Student: The target's only cysteine sits in a loop within the binding site, with several tyrosines nearby. The protein is a YdhG-like domain-containing protein from the Terrabacteria group, possibly just one domain of it.

Target sequence: MEVTSKDIQAFLMTVEDKRKDDVLTLINMGKRLTKKEPKMWGTMVGFGKVHYRYKTGHEGDMFLFGFANRKQALTLYMSYDINQFDELKGLGTYKTGKGCLYIKKLSDINLDVLEKLIVKATNQLKNSDMITVVE

The starting design is a 72-residue minibinder: MTEEEEFAKYFRFYLYLFAEENKKELKKLSDEELRKIARKIVKSDFEGYFDDPDEEFIQEYVEVFMEIVKEL

Predicted structure:
Amino acid sequence: MEVTSKDIQAFLMTVEDKRKDDVLTLINMGKRLTKKEPKMWGTMVGFGKVHYRYKTGHEGDMFLFGFANRKQALTLYMSYDINQFDELKGLGTYKTGKGCLYIKKLSDINLDVLEKLIVKATNQLKNSDMITVVE
Amino acid sequence: MTEEEEFAKYFRFYLYLFAEENKKELKKLSDEELRKIARKIVKSDFEGYFDDPDEEFIQEYVEVFMEIVKEL
Repeated sequence: MEVTSKDIQAFLMTVEDKRKDDVLTLINMGKRLTKKEPKMWGTMVGFGKVHYRYKTGHEGDMFLFGFANRKQALTLYMSYDINQFDELKGLGTYKTGKGCLYIKKLSDINLDVLEKLIVKATNQLKNSDMITVVE
Repeated sequence: MTEEEEFAKYFRFYLYLFAEENKKELKKLSDEELRKIARKIVKSDFEGYFDDPDEEFIQEYVEVFMEIVKEL
């Protein structure tokens, strides 16, 4: 799945006022940390691109780091198991699924810790035998 | 693409990685234990995509997890 910069502008127009600053902060953070421009992956803003191929033969493409503006929270994607990272201890107020990191507002978050978490999680993905960095 | 199709791609990508990294432990578990783990994962990662998934949707993605583990 591929998207363009035009899709990002359309996405930004849909973001409610109370979240616009947080979304722009995440976009700028993703650009700086990945050195890639944001692209839309369905409803998700993604940075970078990896190709995965599992032993089962299942394969596809995915972003390296991404987030979505979901109704309940900003939802960040960077790992298959976000709870493995000690950086969560100093991150602030959040929730986690297995792979998802849910943040209601970035003012609840230590952004320096978030940056360290993103770097560590994305480096883990890059080092997986099943993943090849494409962009 | 629908939100369900998007969730399916997201869920399969991360879940294959999770399952492969925990293969030894997961293969020791009974089907009942695996289904309990799968249900927790689906519900917790689903929270970010949908407001209130019905039981049919949850069970569909539990079966996706079971399929992945069996293929390992």

How do they meet?

Tutor: Binder helix 1 lies across the target's strands and loops, while helix 2 meets the loop holding that cysteine, C100. Every structure and binding effect here is computed, and none is measured. Each candidate is compared with the template, meaning the best design so far.

Student: The first candidate is K9Y, in binder helix 1. K9 only grazes the target's M1 and M62.

Tutor: The modelled interaction gets stronger, so this becomes the template. Y9 rests against target M1, and a ring probably suits that methionine better than a charged lysine does. Elsewhere, binder R12 and Y16 gain hydrogen bonds while E20 and E47 lose salt bridges, so the effect may not be purely local.

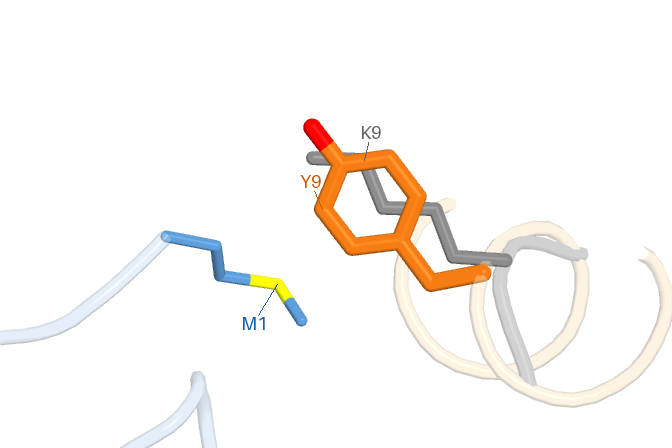
K9Y beside target M1, with the old side chain gray, the new one orange and the target's residues blue. These views use one predicted model apiece and draw its polar contacts as dashes; the text counts only contacts that most of the models share.

Student: What about Y14L, Y16D and Y49F together? Y14 lies against target M62, Y77, S79 and Y80. Y16 meets Y54 and H58 and hydrogen-bonds to T56. Y49, in helix 2, touches M44, R70 and Y77.

Tutor: They make the modelled interaction much weaker. L14 keeps only Y80, D16 only Y54, and F49 only Y77. Shrinking so much aromatic surface could explain it, but no single mutation can be blamed.

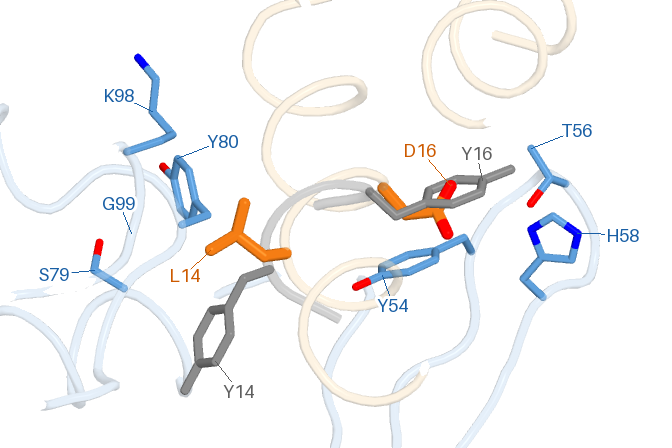
Y14L and Y16D near target Y54, T56, H58, S79 and Y80.

Student: And Y10L, where the helix 1 tyrosine touches the target's Y77 and C100?

Tutor: The modelled interaction holds steady, and the template stays. L10 keeps Y77 and exchanges C100 for M44 and M62. Leucine seems to find enough nonpolar surface to make up for the ring.

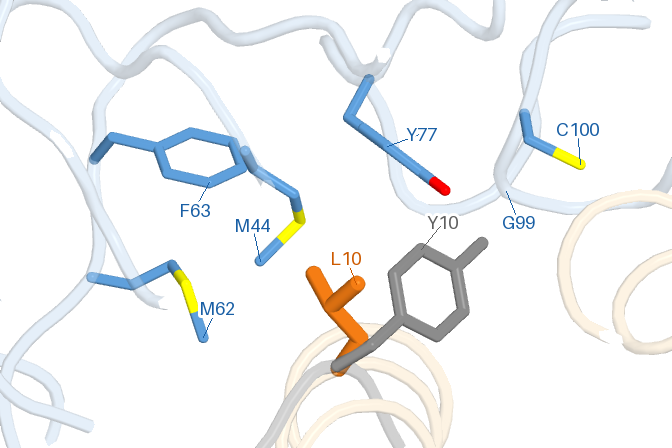
Y10L among target M44, M62, Y77 and C100.

Student: Next come E3L, E20Y and E60R. E20, in helix 1, touches target Y54 and M130. Neither E3 in that helix nor E60 in helix 3 has a lasting contact.

Tutor: There is no real change in the modelled interaction, so none is kept. Y20 meets target K55, D129 and M130, hydrogen-bonding to D129. L3 brushes T43 and R70, and R60 stays clear. Contacts lost by binder Y10, F13 and L15 may offset the gains.

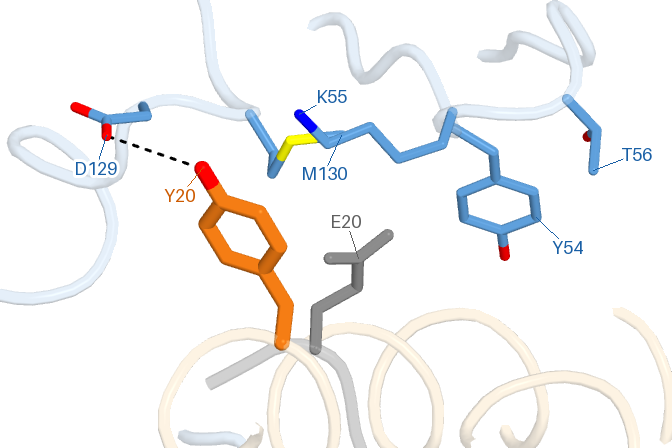
E20Y beside target Y54, K55, D129 and M130.

Student: Suppose Y49F comes alone. The tyrosine sits against the target's M44, R70 and Y77.

Tutor: That strengthens the modelled interaction, and F49 joins Y9 in the template. The ring keeps M44 and Y77 but leaves R70. The only chemical difference is the hydroxyl, so this spot probably prefers a wholly nonpolar ring.

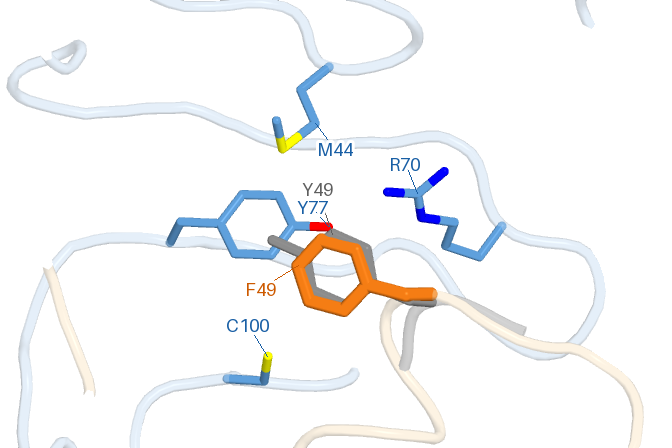
Y49F with target M44, R70, Y77 and C100.

Student: How do E6F, Y9R and D45N fare? In helix 1, E6 hydrogen-bonds to target T43 and forms a salt bridge with R70, while Y9 now meets W41, D61 and M62. In helix 2, D45 hydrogen-bonds to the backbone of K98, G99 and C100.

Tutor: The modelled interaction is far weaker, and the binder has no reliable placement, so new contacts can't be read. Losing both acids plausibly matters, though the arginine could contribute too.

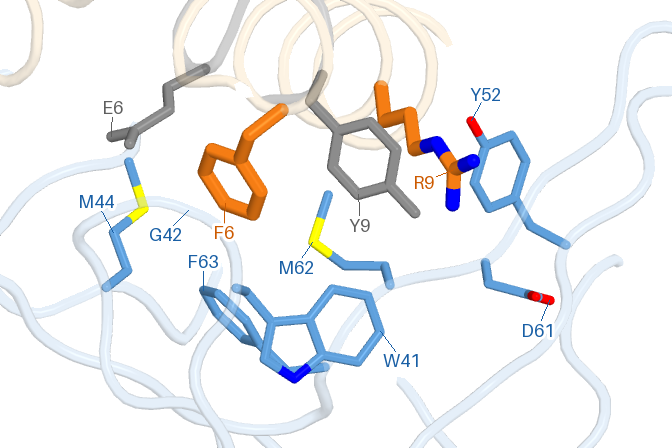
E6F and Y9R near target W41, G42, M44, D61 and M62.

Student: What does E20P do? In this template, E20 touches target M130.

Tutor: It weakens the modelled interaction sharply. P20 still reaches M130 and adds Y54, but binder R12 and F13 lose their backbone hydrogen bonds with target Y54. Proline lacks the amide hydrogen a helix relies on, so it probably distorts helix 1.

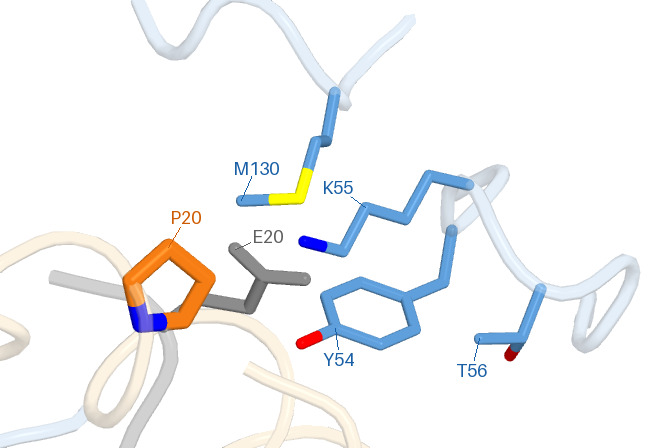
E20P near target Y54, K55, T56 and M130.

Student: Now take E6D, D45T and F49L. E6 holds target T43 and R70, D45 binds the backbone from K98 to C100, and F49 lies against M44 and Y77.

Tutor: A much weaker modelled interaction results. D6 keeps the hydrogen bonds to T43 but loses the R70 salt bridge, perhaps because it is shorter. T45 gives up the loop and has just a backbone hydrogen bond with Y102. L49 touches only R70. Any of these losses could matter.

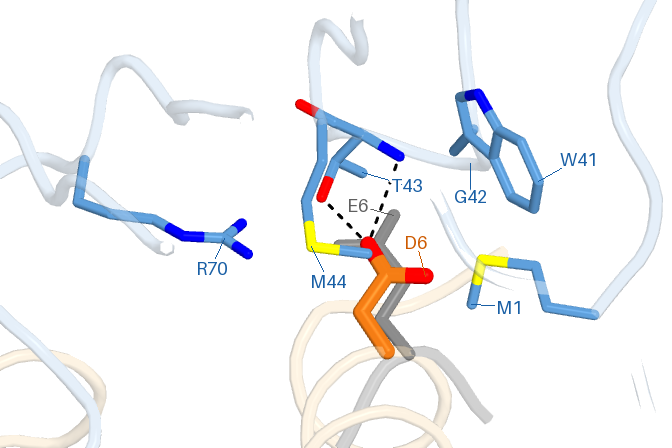
E6D with target G42, T43, M44 and R70.

Student: And E21H? That helix 1 glutamate leans on the target's Y80.

Tutor: The modelled interaction gets weaker. H21 still touches Y80, so the contacts don't explain the drop.

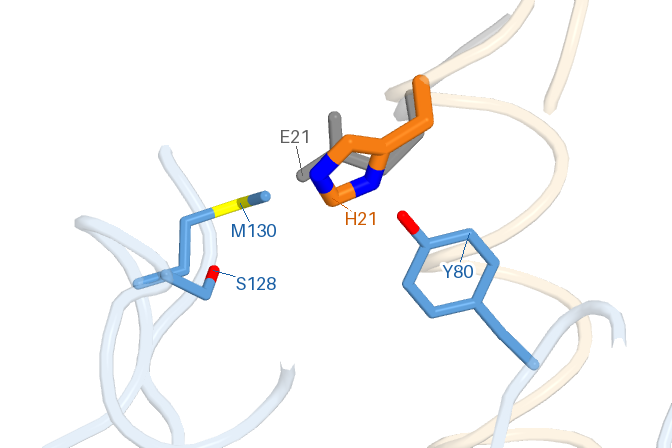
E21H beside target Y80, S128 and M130.

Student: What happens with D45W alone, replacing the aspartate bonded to the target's K98, G99 and C100 backbone?

Tutor: The modelled interaction weakens drastically, with no dependable arrangement of the two chains. A small carboxylate can accept hydrogen bonds from a run of backbone amides, whereas tryptophan cannot and probably crowds the loop. The asparagine and threonine candidates fit a need for that carboxylate, although they carried other mutations.

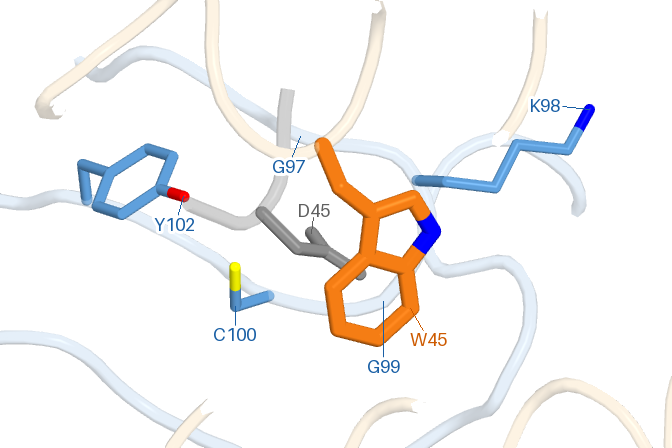
D45W at target G97, K98, G99, C100 and Y102.

Student: Consider F13E, F18M and D51S. In helix 1, F13 nestles among target V50, Y52, M62, L125 and I131, and F18 meets Y80, D81 and K98. D51, in a binder loop, touches K71.

Tutor: Here the modelled interaction is far weaker, and the binder's position is uncertain. Putting a charge into the hydrophobic pocket around F13 is a likely cause, but this candidate doesn't isolate it.

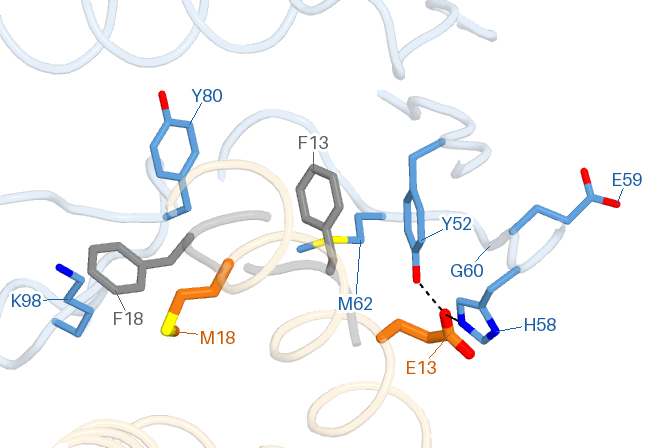
F13E and F18M near target Y52, M62, Y80 and K98.

Student: What about E3L, Y16D and E47D? E3 has no lasting contact, Y16 meets target Y54, T56 and H58, and E47 in helix 2 touches Y102.

Tutor: The modelled interaction comes out stronger, and all three enter the template. L3 skims T43 and R70, D16 keeps Y54, and D47 only grazes Y102. Binder R12 now lies against target Y52 and H58 and hydrogen-bonds to H58, perhaps using room the tyrosine leaves. The credit can't be divided. Since Y16D and Y49F each appear in an improved design, Y14L becomes the main suspect in the earlier candidate that combined them.

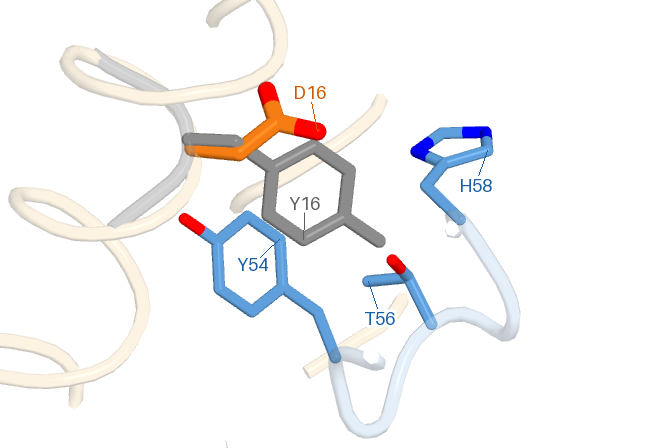
Y16D with target Y54, T56 and H58.

Student: Then there are E6K, F13M and Y14D, all in helix 1. E6 pairs with target T43 and R70, F13 sits among V50, Y52, M62 and I131, and Y14 covers Y77, S79 and Y80.

Tutor: Together they leave the modelled interaction much weaker, without a trustworthy binding position. Lysine would bring a like charge toward R70, and the other mutations strip rings from largely nonpolar surfaces. Their separate effects are unknown.

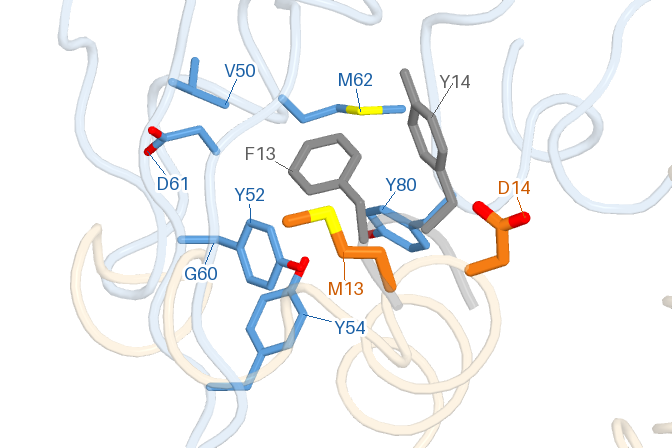
F13M and Y14D laid onto the earlier design's pose, near target V50, Y52, Y54, M62 and Y80.

Student: Does V64I matter? The valine is in helix 3 and has no regular contact with the target.

Tutor: The modelled interaction is essentially unchanged, and the template keeps valine. I64 doesn't engage the target either, which probably explains why the extra carbon makes little difference.

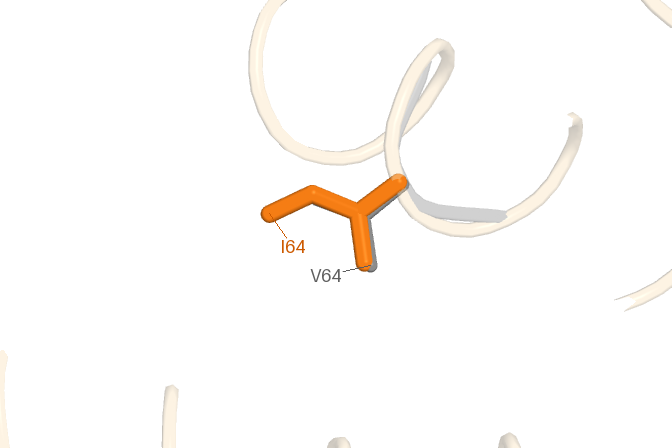
V64I, with no target residue close enough to be drawn.

Student: How about E20R? The glutamate now touches target Y54, K55 and M130 and hydrogen-bonds to the backbone of K55 and T56.

Tutor: It leaves the modelled interaction about level and isn't adopted. R20 keeps Y54 and M130 and hydrogen-bonds to T56. With arginine tolerated here, and tyrosine in a combination, proline's effect looks more like a backbone problem than a loss of charge.

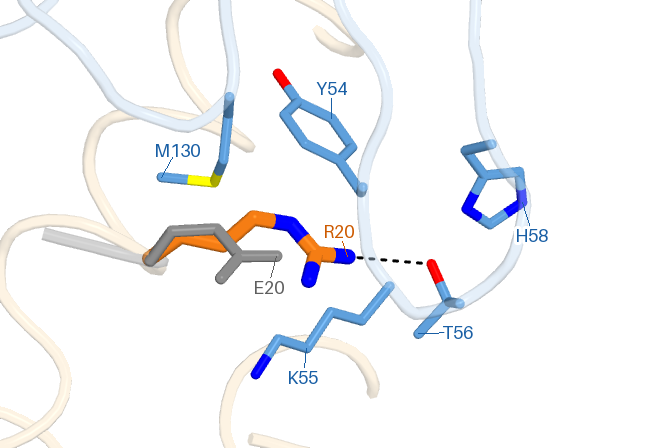
E20R among target Y54, K55, T56 and M130.

Student: And E21Q, at the glutamate resting on the target's Y80?

Tutor: The modelled interaction gets much weaker. Q21 still touches Y80, while binder Y10 and E20 lose hydrogen bonds to the backbone of target C100 and K55, and E20 gains a salt bridge with K55. Both glutamine and histidine remove a negative charge, so that charge may matter, but the local contacts don't show why.

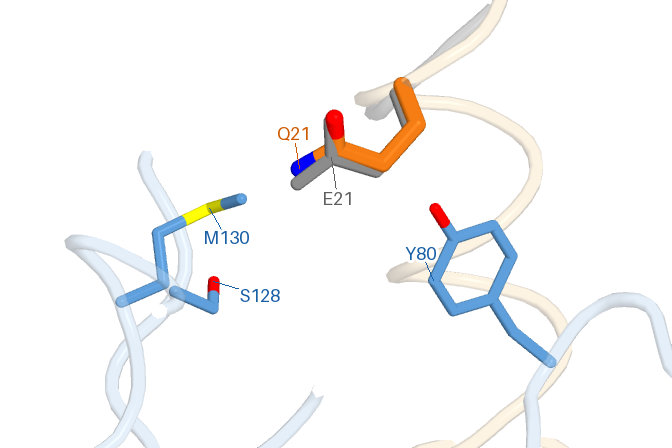
E21Q beside target Y80, S128 and M130.

Student: What of F13N alone? The ring is surrounded by target V50, Y52, M62 and I131, and its backbone hydrogen-bonds to Y54.

Tutor: The modelled interaction becomes far weaker, and no convincing complex emerges. Small, polar asparagine probably leaves the pocket poorly filled. The combinations containing glutamate or methionine here are also consistent with a preference for the ring.

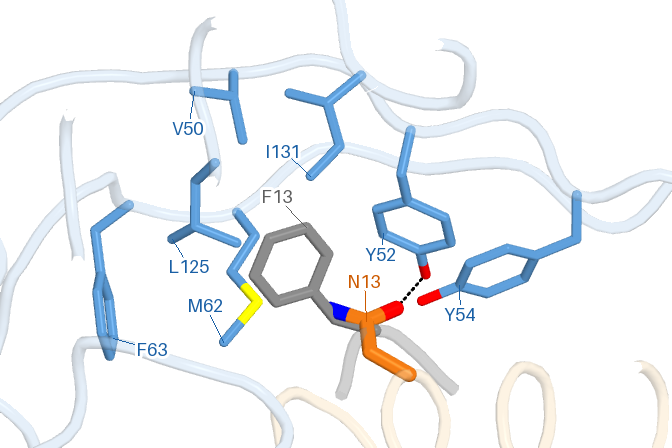
F13N among target V50, Y52, M62, L125 and I131.

Student: What follows from I68K, in helix 3, where isoleucine just brushes target T56?

Tutor: Neither a stronger nor a weaker modelled interaction, so the template stands. K68 only skims Y54 and T56. Binder R12 loses its contacts with Y52 and H58 but regains a backbone hydrogen bond with Y54, which may compensate.

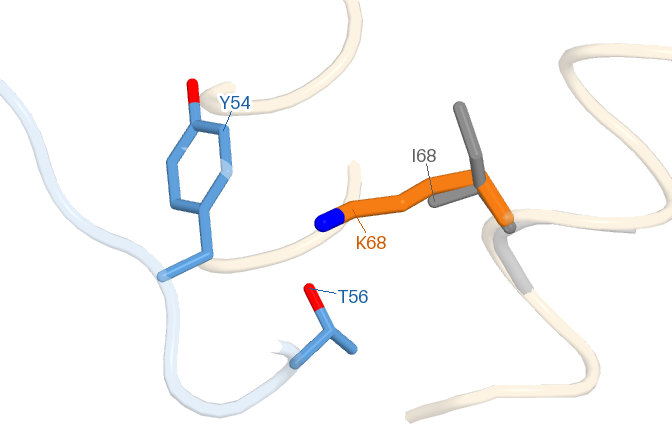
I68K near target Y54 and T56.

Student: And R12T, K23R and E71A? In helix 1, R12 lies against target Y52 and H58, hydrogen-bonding to H58, and K23 sits near the like-charged K55. E71, in helix 3, grazes T56.

Tutor: The modelled interaction weakens, and none is kept. T12 touches the same residues without the hydrogen bond, R23 remains near K55, and A71 brushes K55 and T56. The lost bond may contribute, though I68K loses it without a net cost.

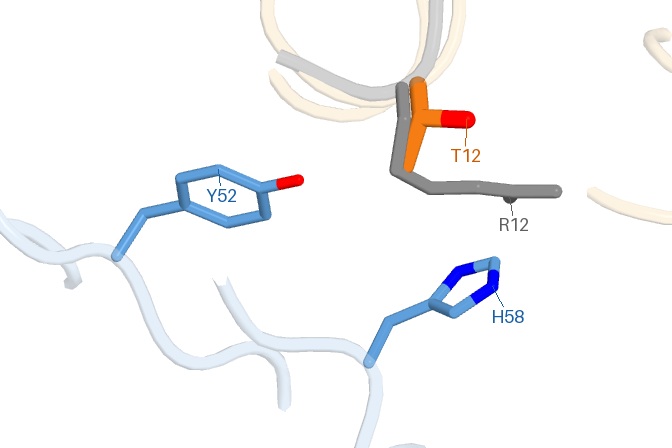
R12T beside target Y52 and H58.

Student: Which design is best overall?

Tutor: The template carrying E3L, K9Y, Y16D, E47D and Y49F. Its modelled interaction is far stronger than the starting design's, and its interface is predicted with confidence.

Final sequence: MTLEEEFAYYFRFYLDLFAEENKKELKKLSDEELRKIARKIVKSDFDGFFDDPDEEFIQEYVEVFMEIVKEL

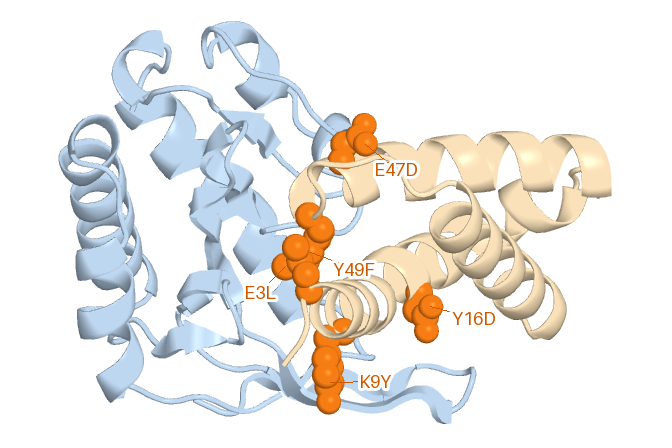
The final complex, with the target pale blue, the binder pale orange and side chains that differ from the start as orange spheres.

Student: So what does this target want from a binder?

Tutor: The predictions favor phenylalanine at binder position 13, in the pocket of target V50, Y52, M62 and I131, and aspartate at 45, against the backbone from K98 to C100. They also favor tyrosine at 9 near target M1, phenylalanine at 49 against M44 and Y77, and glutamate at 21 beside Y80, though the reason for that glutamate is unclear.

Less certainly, because the evidence comes from combined mutations, they favor glutamate at 6 for target T43 and R70, tyrosine at 14 across Y77 and Y80, and arginine at 12 near H58, alongside aspartate at 16. Position 10 accepts tyrosine or leucine, 20 accepts glutamate or arginine, and the helix 3 mutations tried alone make little difference.

The predictions argue against a small polar residue at 13, bulk at 45, glutamine or histidine at 21, and proline at 20 within helix 1.